# Recognition of a strand edge on Kingella YggL

The target was YggL, a 50S ribosome-binding protein from Kingella, possibly represented here by a single domain. Its site comprised an exposed β-strand and the helical surface beside it.

Target sequence: MMPIYHRSISNHRLKKLNSRQRKKFHLGEFTCLDFSVKGALLPKFHNTKSTTLFMDNLIDFIENHKIHMGGSIHLENGDFELIFDHKRTLTLQDKDLIINWLMKRYDVAQLVSSDLFNAYYGDVSAYEIYPHIHK

Starting 89-residue minibinder: DDENSLEFVIRIDASRESLRELRRRLEEIADSVEVEEDEDEAVFRLIVRGERVRIDVKKSKQRAYYLELFVPTEELADAVLDVAEEFAV

This is the structural model for those sequences.
Amino acid sequence: MMPIYHRSISNHRLKKLNSRQRKKFHLGEFTCLDFSVKGALLPKFHNTKSTTLFMDNLIDFIENHKIHMGGSIHLENGDFELIFDHKRTLTLQDKDLIINWLMKRYDVAQLVSSDLFNAYYGDVSAYEIYPHIHK
Amino acid sequence: DDENSLEFVIRIDASRESLRELRRRLEEIADSVEVEEDEDEAVFRLIVRGERVRIDVKKSKQRAYYLELFVPTEELADAVLDVAEEFAV
């Protein structure tokens, strides 16, 4: 859904860049990390009113923490796919905060998540791999 | 139908140019575009290939717009998202 820019750069080349170049190209200490989730809402919430409320509540929550999101919900089966990012970078603390919030939701039945992945130079498939089963 | 509807959320730049250009691009693919605007929100009501599509535009706390797209089919979602995703931030 959300595109992720892909480019790899060697560690050798990274060491030759100065701090300003690393910041401009999102490299080294200026690396930007994202993560994604998949899940499903309980059957009783497979309708526009309920899915809109879920999305609005989630957006309100993450905006208080300066986290951004995009994604989709299929209303027929309640499946959702979301990707989270931050203006600078997400941390493991940010990921834990979002996962904990989703885990406590009354309307969420299933939840899996990816590892943190590089938003600009990571492998496109990284956001499609969900090694962590939470519900 | 509402039972087969898809909902998408996309974050776009809050500039007037981005929203104006989004409107222009949607007019290129839609049979009709009607926009209802308030101070902080807008609702786009499109007819695309004879089907109704709604886009709610909501201002975020982080100087962006969140677009909530409600589309009846995956084929229409692809068409509308091909346009909207050009503005994603």

The binder's first strand paired with target Gly71, Ile73 and Leu75, while its neighboring strands faced the target helix bearing Asp56, Ile59 and Glu63. Every structure and binding outcome here was computed, and none was measured. Each variant was built on the running best and compared with it.

## The amino terminus and first strand

The first edit, p.Glu3His, replaced a binder loop residue that only grazed target Leu75. Once it was made, the predicted interaction was greatly strengthened, and the variant became the running best. His3 had no persistent target contact, although binder Glu7 now packed against target Ile73 and binder Lys61 against target Asp60. These contacts did not readily explain so large a gain.

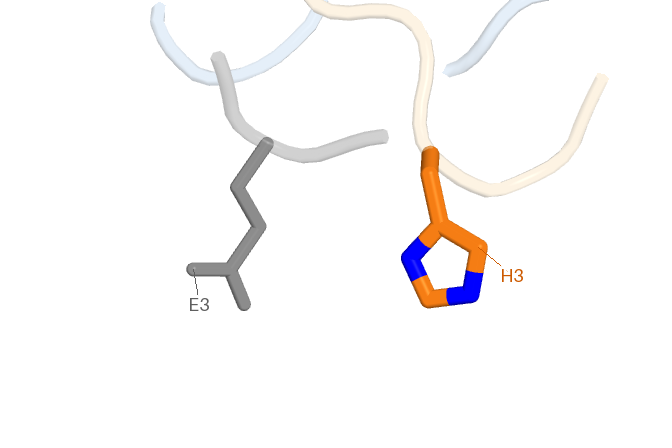
The p.Glu3His edit, with the old binder overlaid on the new pose; old side chains are gray, new ones orange and target residues blue, though none was near enough to draw here. Throughout, dashed lines are the polar contacts of just the one model drawn; only those that persist from model to model count as bonds in the text.

Binder Arg11, in the first strand, lay against target His68 and formed a salt bridge with target Glu63. For the p.Arg11Asp variant, expected binding was far weaker than the running best's. No reliable pose emerged. A carboxylate placed near Glu63 probably turned attraction into repulsion.

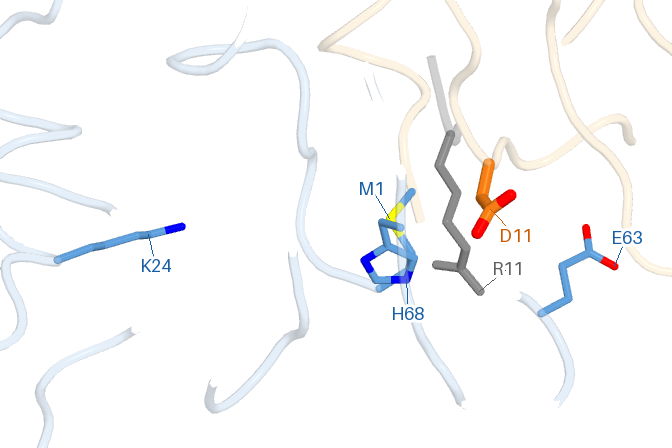
The p.Arg11Asp edit, with target Lys24, Glu63 and His68.

## The second helix and position 11

In the binder's second helix, p.Glu85Asp shortened a side chain that brushed target Lys16 and Arg20. If tested, this variant was expected to come out behind the running best. Asp85 kept no stable contact, and the pose shifted. The charge was unchanged, so the shorter reach, or aspartate's poorer fit in helices, may have been responsible.

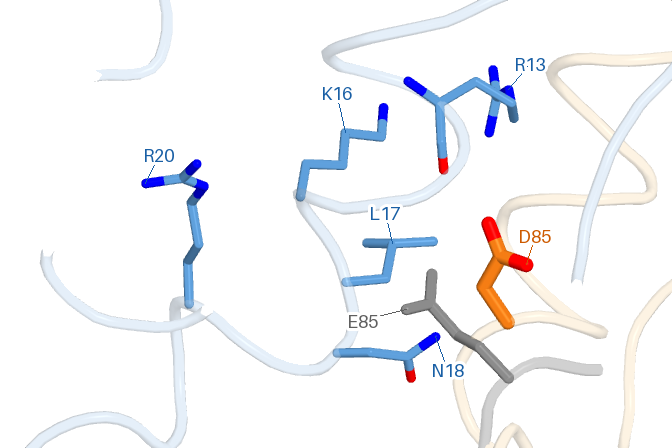
The p.Glu85Asp edit, with target Arg13, Lys16, Leu17 and Arg20.

The edit p.Glu74Gln neutralized a residue of the same helix that had no consistent target contact. Once it was made, the modelled interaction was undermined. Gln74 was equally unengaged, but binder Arg11 lost its salt bridge to target Glu63. The cause was unclear and presumably indirect.

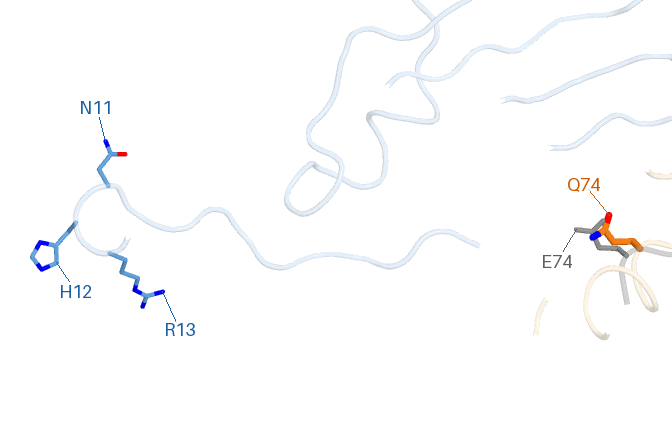
The p.Glu74Gln edit, with target Asn11, His12 and Arg13.

Next, p.Glu74Ser was combined with p.Asp78Glu. Binder Glu74 had no regular partner, whereas binder Asp78 formed a salt bridge with target Arg13. For this variant, predicted binding was much weaker than the running best's. Its placement was too uncertain to assign contacts, and the loss could not be attributed to either edit alone.

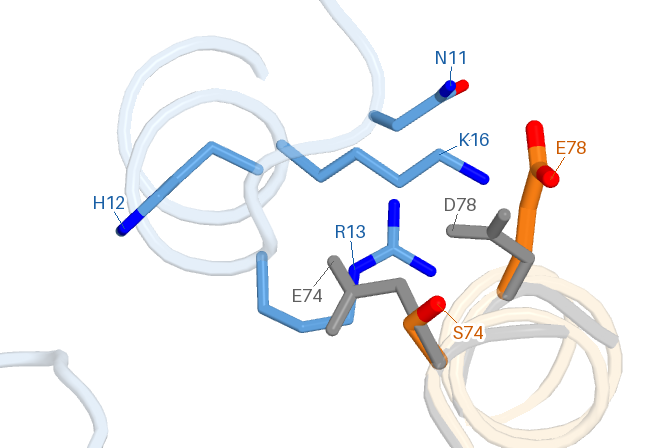
The p.Glu74Ser and p.Asp78Glu variant overlaid on the earlier pose, with target Asn11, His12, Arg13 and Lys16.

The edit p.Arg11Leu put a hydrophobic side chain where the binder's arginine had met target Glu63 and His68. In a test, it would be expected to fall behind the running best. Leu11 still packed on His68 but could not pair with Glu63. Losing the positive charge thus seemed costly, though less so than reversing it.

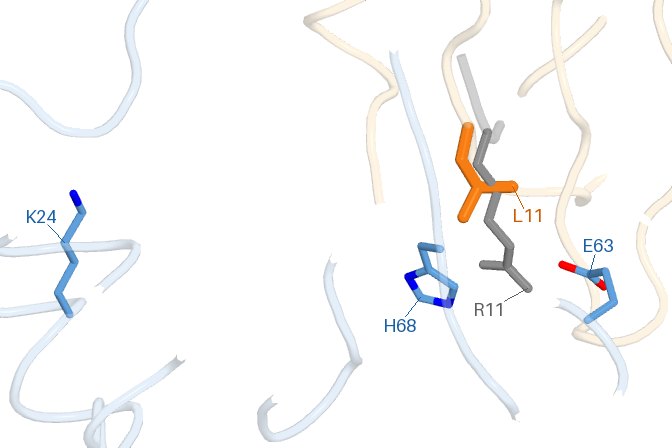
The p.Arg11Leu edit, with target Lys24, Glu63 and His68.

Back in the second helix, p.Glu86Lys reversed the charge of a binder residue in marginal contact with target Arg20. Once the lysine was in place, the predicted interaction was severely undermined. The complex had no dependable pose. Repulsion from the target's basic patch was a plausible cause, although so faint an original contact gave little support.

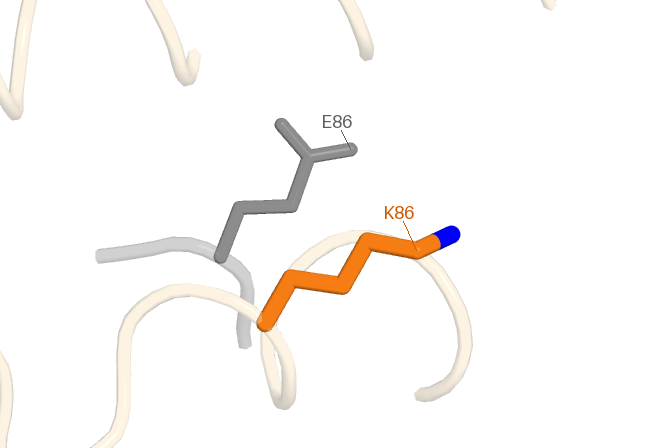
The p.Glu86Lys edit, with no target residue near enough to draw.

Another variant joined p.Arg11Tyr to p.Ala77Arg. Binder Arg11 had engaged target Glu63 and His68, while the backbone of binder Ala77, in the second helix, hydrogen-bonded to target Arg13. For this pair, expected binding was weaker than the running best's. In a shifted pose, Tyr11 hydrogen-bonded to Glu63 and packed on His68, while Arg77 found no lasting partner. Either the missing salt bridge or a new positive charge near Arg13 could have contributed.

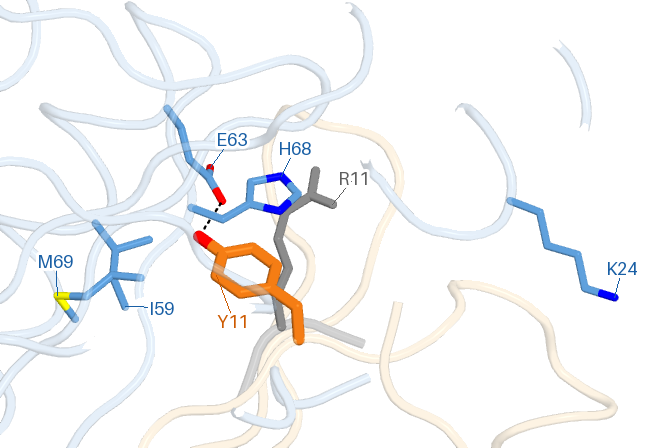
The p.Arg11Tyr edit, with target Lys24, Ile59, Glu63, His68 and Met69.

## The binder's sheet and its flanking helix

The edit p.Ile10Gly removed a first-strand side chain that rested on target Leu17. If tested, it was predicted to finish far behind the running best. Gly10 scarcely reached target Met69, and the strand pairing slipped: binder Leu6 now bonded to the backbone of target Ile73, and binder Ser5 released target Leu75. Isoleucine, which is both hydrophobic and well suited to strands, had probably helped hold the register.

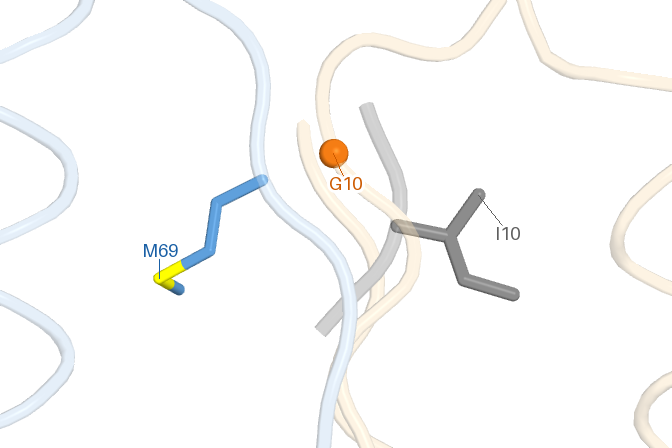
The p.Ile10Gly edit, with the old binder overlaid on the new pose and target Met69 drawn.

In the fifth strand, p.Glu68Tyr replaced a binder carboxylate lying close to the like charge of target Asp56. Once this edit was made, the computed interaction was strengthened, and the variant became the running best, retaining His3. Tyr68 packed against target Thr52 and hydrogen-bonded to Asp56. It apparently relieved a repulsion while supplying a ring to cover the helix and a hydroxyl to satisfy the acid.

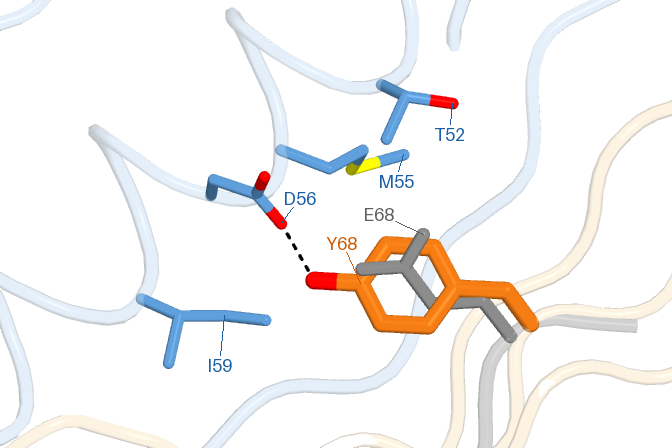
The p.Glu68Tyr edit, with target Thr52, Met55, Asp56 and Ile59.

The edit p.Glu74Ser then appeared alone, in a design where binder Glu74 lightly touched target Ile4, Tyr5 and Arg7. For this variant, modelled binding was weaker than the running best's. Ser74 made no enduring contact. Since glutamine had also fared worse, the negative charge may have mattered through long-range attraction to the target's basic amino-terminal region.

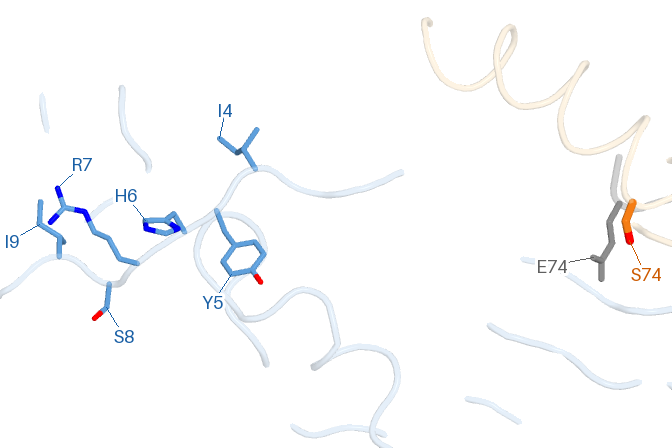
The p.Glu74Ser edit, with target Ile4 through Ile9.

With p.Asp78Lys, the binder gave up an aspartate that held target Arg13 by a salt bridge and a backbone hydrogen bond. Put to a test, this variant was expected to come out about level with the running best. The pose moved, Lys78 had no settled contact, and binder Leu81 left Arg13, while binder Tyr68 gained packing on target Asp56 and Ile59. That packing may have compensated; the salt bridge, at least, appeared dispensable. The edit was not kept.

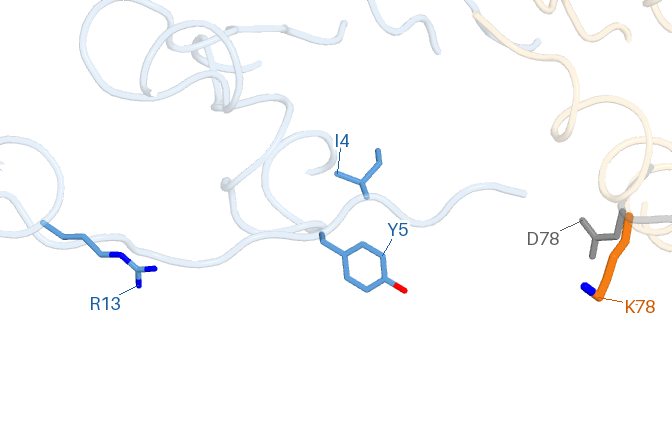
The p.Asp78Lys edit, with target Ile4, Tyr5 and Arg13.

## The paired strand and its neighbors

The edit p.Ile10Pro altered the binder residue that packed against target Leu17. Once it was made, the predicted interaction was badly undermined. Pro10 only skimmed target Met69, and the register slid, with binder Asn4 and Leu6 pairing with target Leu75 and Ile73. Proline lacks a backbone NH and, like glycine, suits strands poorly, which probably explained their similar effects.

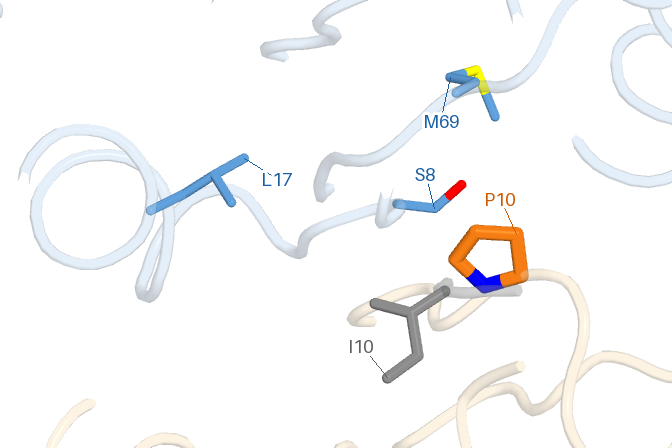
The p.Ile10Pro edit, with target Ser8, Leu17 and Met69.

The edits p.Val9Asn and p.Leu81Asp came together. Binder Val9 had packed on target Met55 and Met69 and paired with the backbone of target Gly71, while binder Leu81 leaned on target Arg13. For this variant, expected binding was far weaker than the running best's. Asn9 lay against target Gly70, Asp81 had no firm contact, and the register slipped again. Both edits exchanged hydrophobic packing for polarity, and either might have unseated the binder.

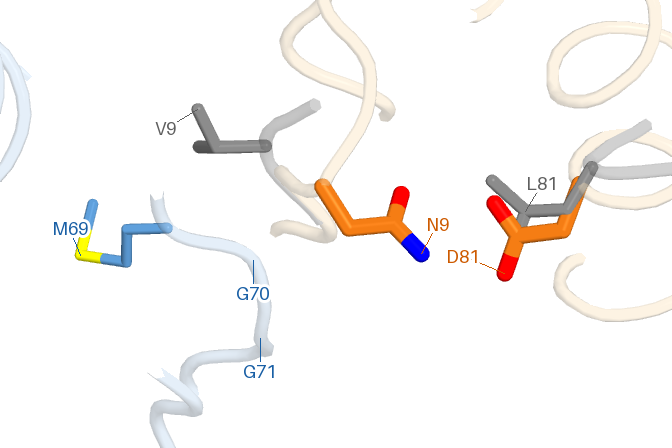
The p.Val9Asn and p.Leu81Asp edits, with the old binder overlaid on the new pose and target Met69, Gly70 and Gly71 drawn.

Another variant combined p.Glu7Leu with p.Phe70Pro. Binder Glu7 had hydrogen-bonded to target Thr51 and Thr52 and paired with the backbone of target Ile73, while binder Phe70, in the fifth strand, packed on target Thr48. If tested, it was predicted to come out ahead of the running best, and it took that place with both edits. Leu7 kept the backbone pairing and packed on Thr51, Pro70 made no sustained contact, and binder Tyr66 gained target Met69. Leucine may have been easier to bury than a carboxylate, but the two edits were never separated.

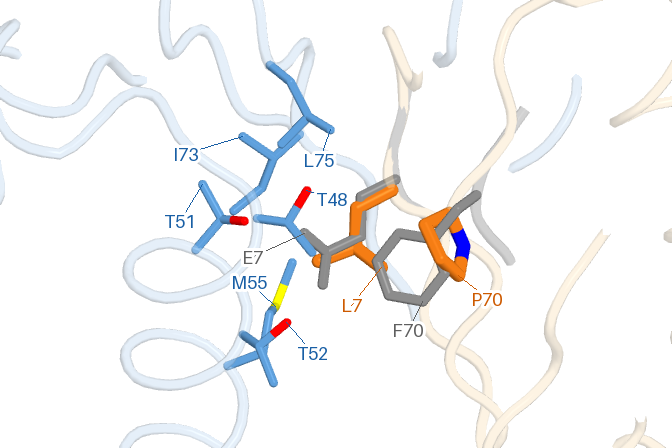
The p.Glu7Leu and p.Phe70Pro edits, with target Thr48, Thr51, Thr52, Met55, Ile73 and Leu75.

The edit p.Leu6Lys introduced a charge where the binder's first strand packed against target His74. Once it was made, the modelled interaction was sharply undermined. Lys6 still lay on His74, but binder Lys61 and Gln62 lost hydrogen bonds to target Asp60. The local contacts did not account for the size of the loss; leucine may also have supported the binder's own fold.

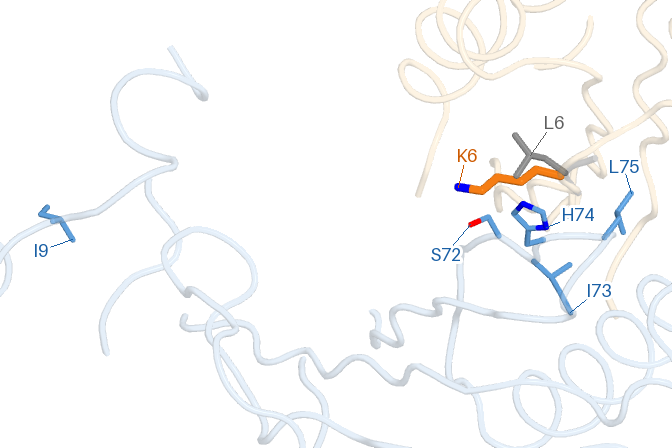
The p.Leu6Lys edit, with target Ile9, Ser72, Ile73, His74 and Leu75.

The edits p.Phe8Ser and p.Val9Trp changed adjacent binder residues. Phe8 had packed on target Arg13 and Ser72, and Val9 on target Met55 and Met69. For this variant, predicted binding was much weaker than the running best's. Ser8 hydrogen-bonded to Ser72, while Trp9 kept the backbone pairing with target Gly71 and packed on target Met55 and Ile73. The pose shifted, and binder Tyr68 left target Thr52. Lost aromatic packing, crowding by tryptophan, or both could have been responsible.

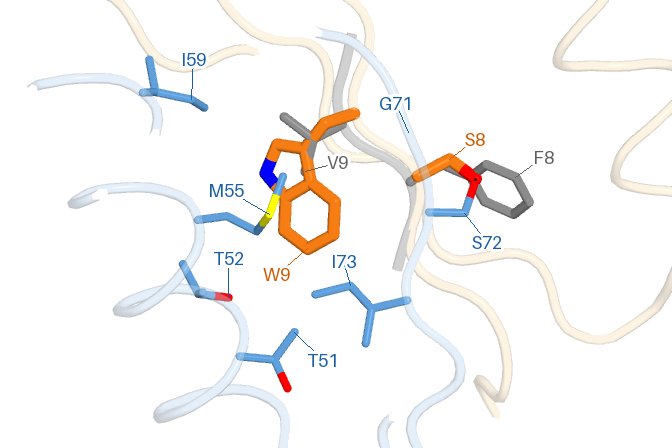
The p.Phe8Ser and p.Val9Trp edits, with target Thr51, Thr52, Met55, Ile59, Gly71, Ser72 and Ile73.

## The assembled interface

The best design overall carried p.Glu3His, p.Glu7Leu, p.Glu68Tyr and p.Phe70Pro. Its interface was confidently modelled, and its predicted binding far exceeded the starting design's.

Final sequence: DDHNSLLFVIRIDASRESLRELRRRLEEIADSVEVEEDEDEAVFRLIVRGERVRIDVKKSKQRAYYLYLPVPTEELADAVLDVAEEFAV

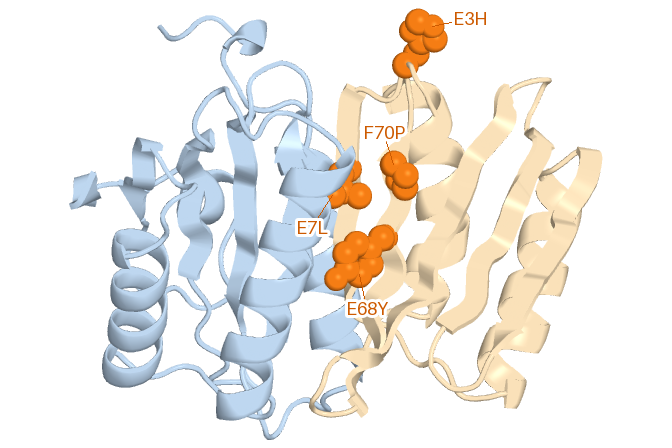
The whole final complex, with the target pale blue, the binder pale orange and side chains differing from the start as orange spheres.

The predictions favored a binder strand held in register, with positions 5, 7 and 9 paired to target Leu75, Ile73 and Gly71. Hydrophobic side chains suited this strand, notably binder Leu6 and Ile10. Leu7, Phe8 and Val9 were also preferred, though only on evidence from paired edits.

Against the target's acidic helix, the predictions favored binder Arg11 opposite target Glu63 and Tyr68 beside target Asp56, with binder Lys58 and Tyr66 supplying further contacts. Toward the target's basic region, they favored keeping binder Glu74, Glu85 and Glu86, whereas position 78 tolerated lysine. His3 was favored without a clear structural reason. The choices predicted to weaken binding, and so to be avoided, included acids facing target Asp56 or Glu63, lysine at binder position 6 or 86, and glycine or proline at position 10.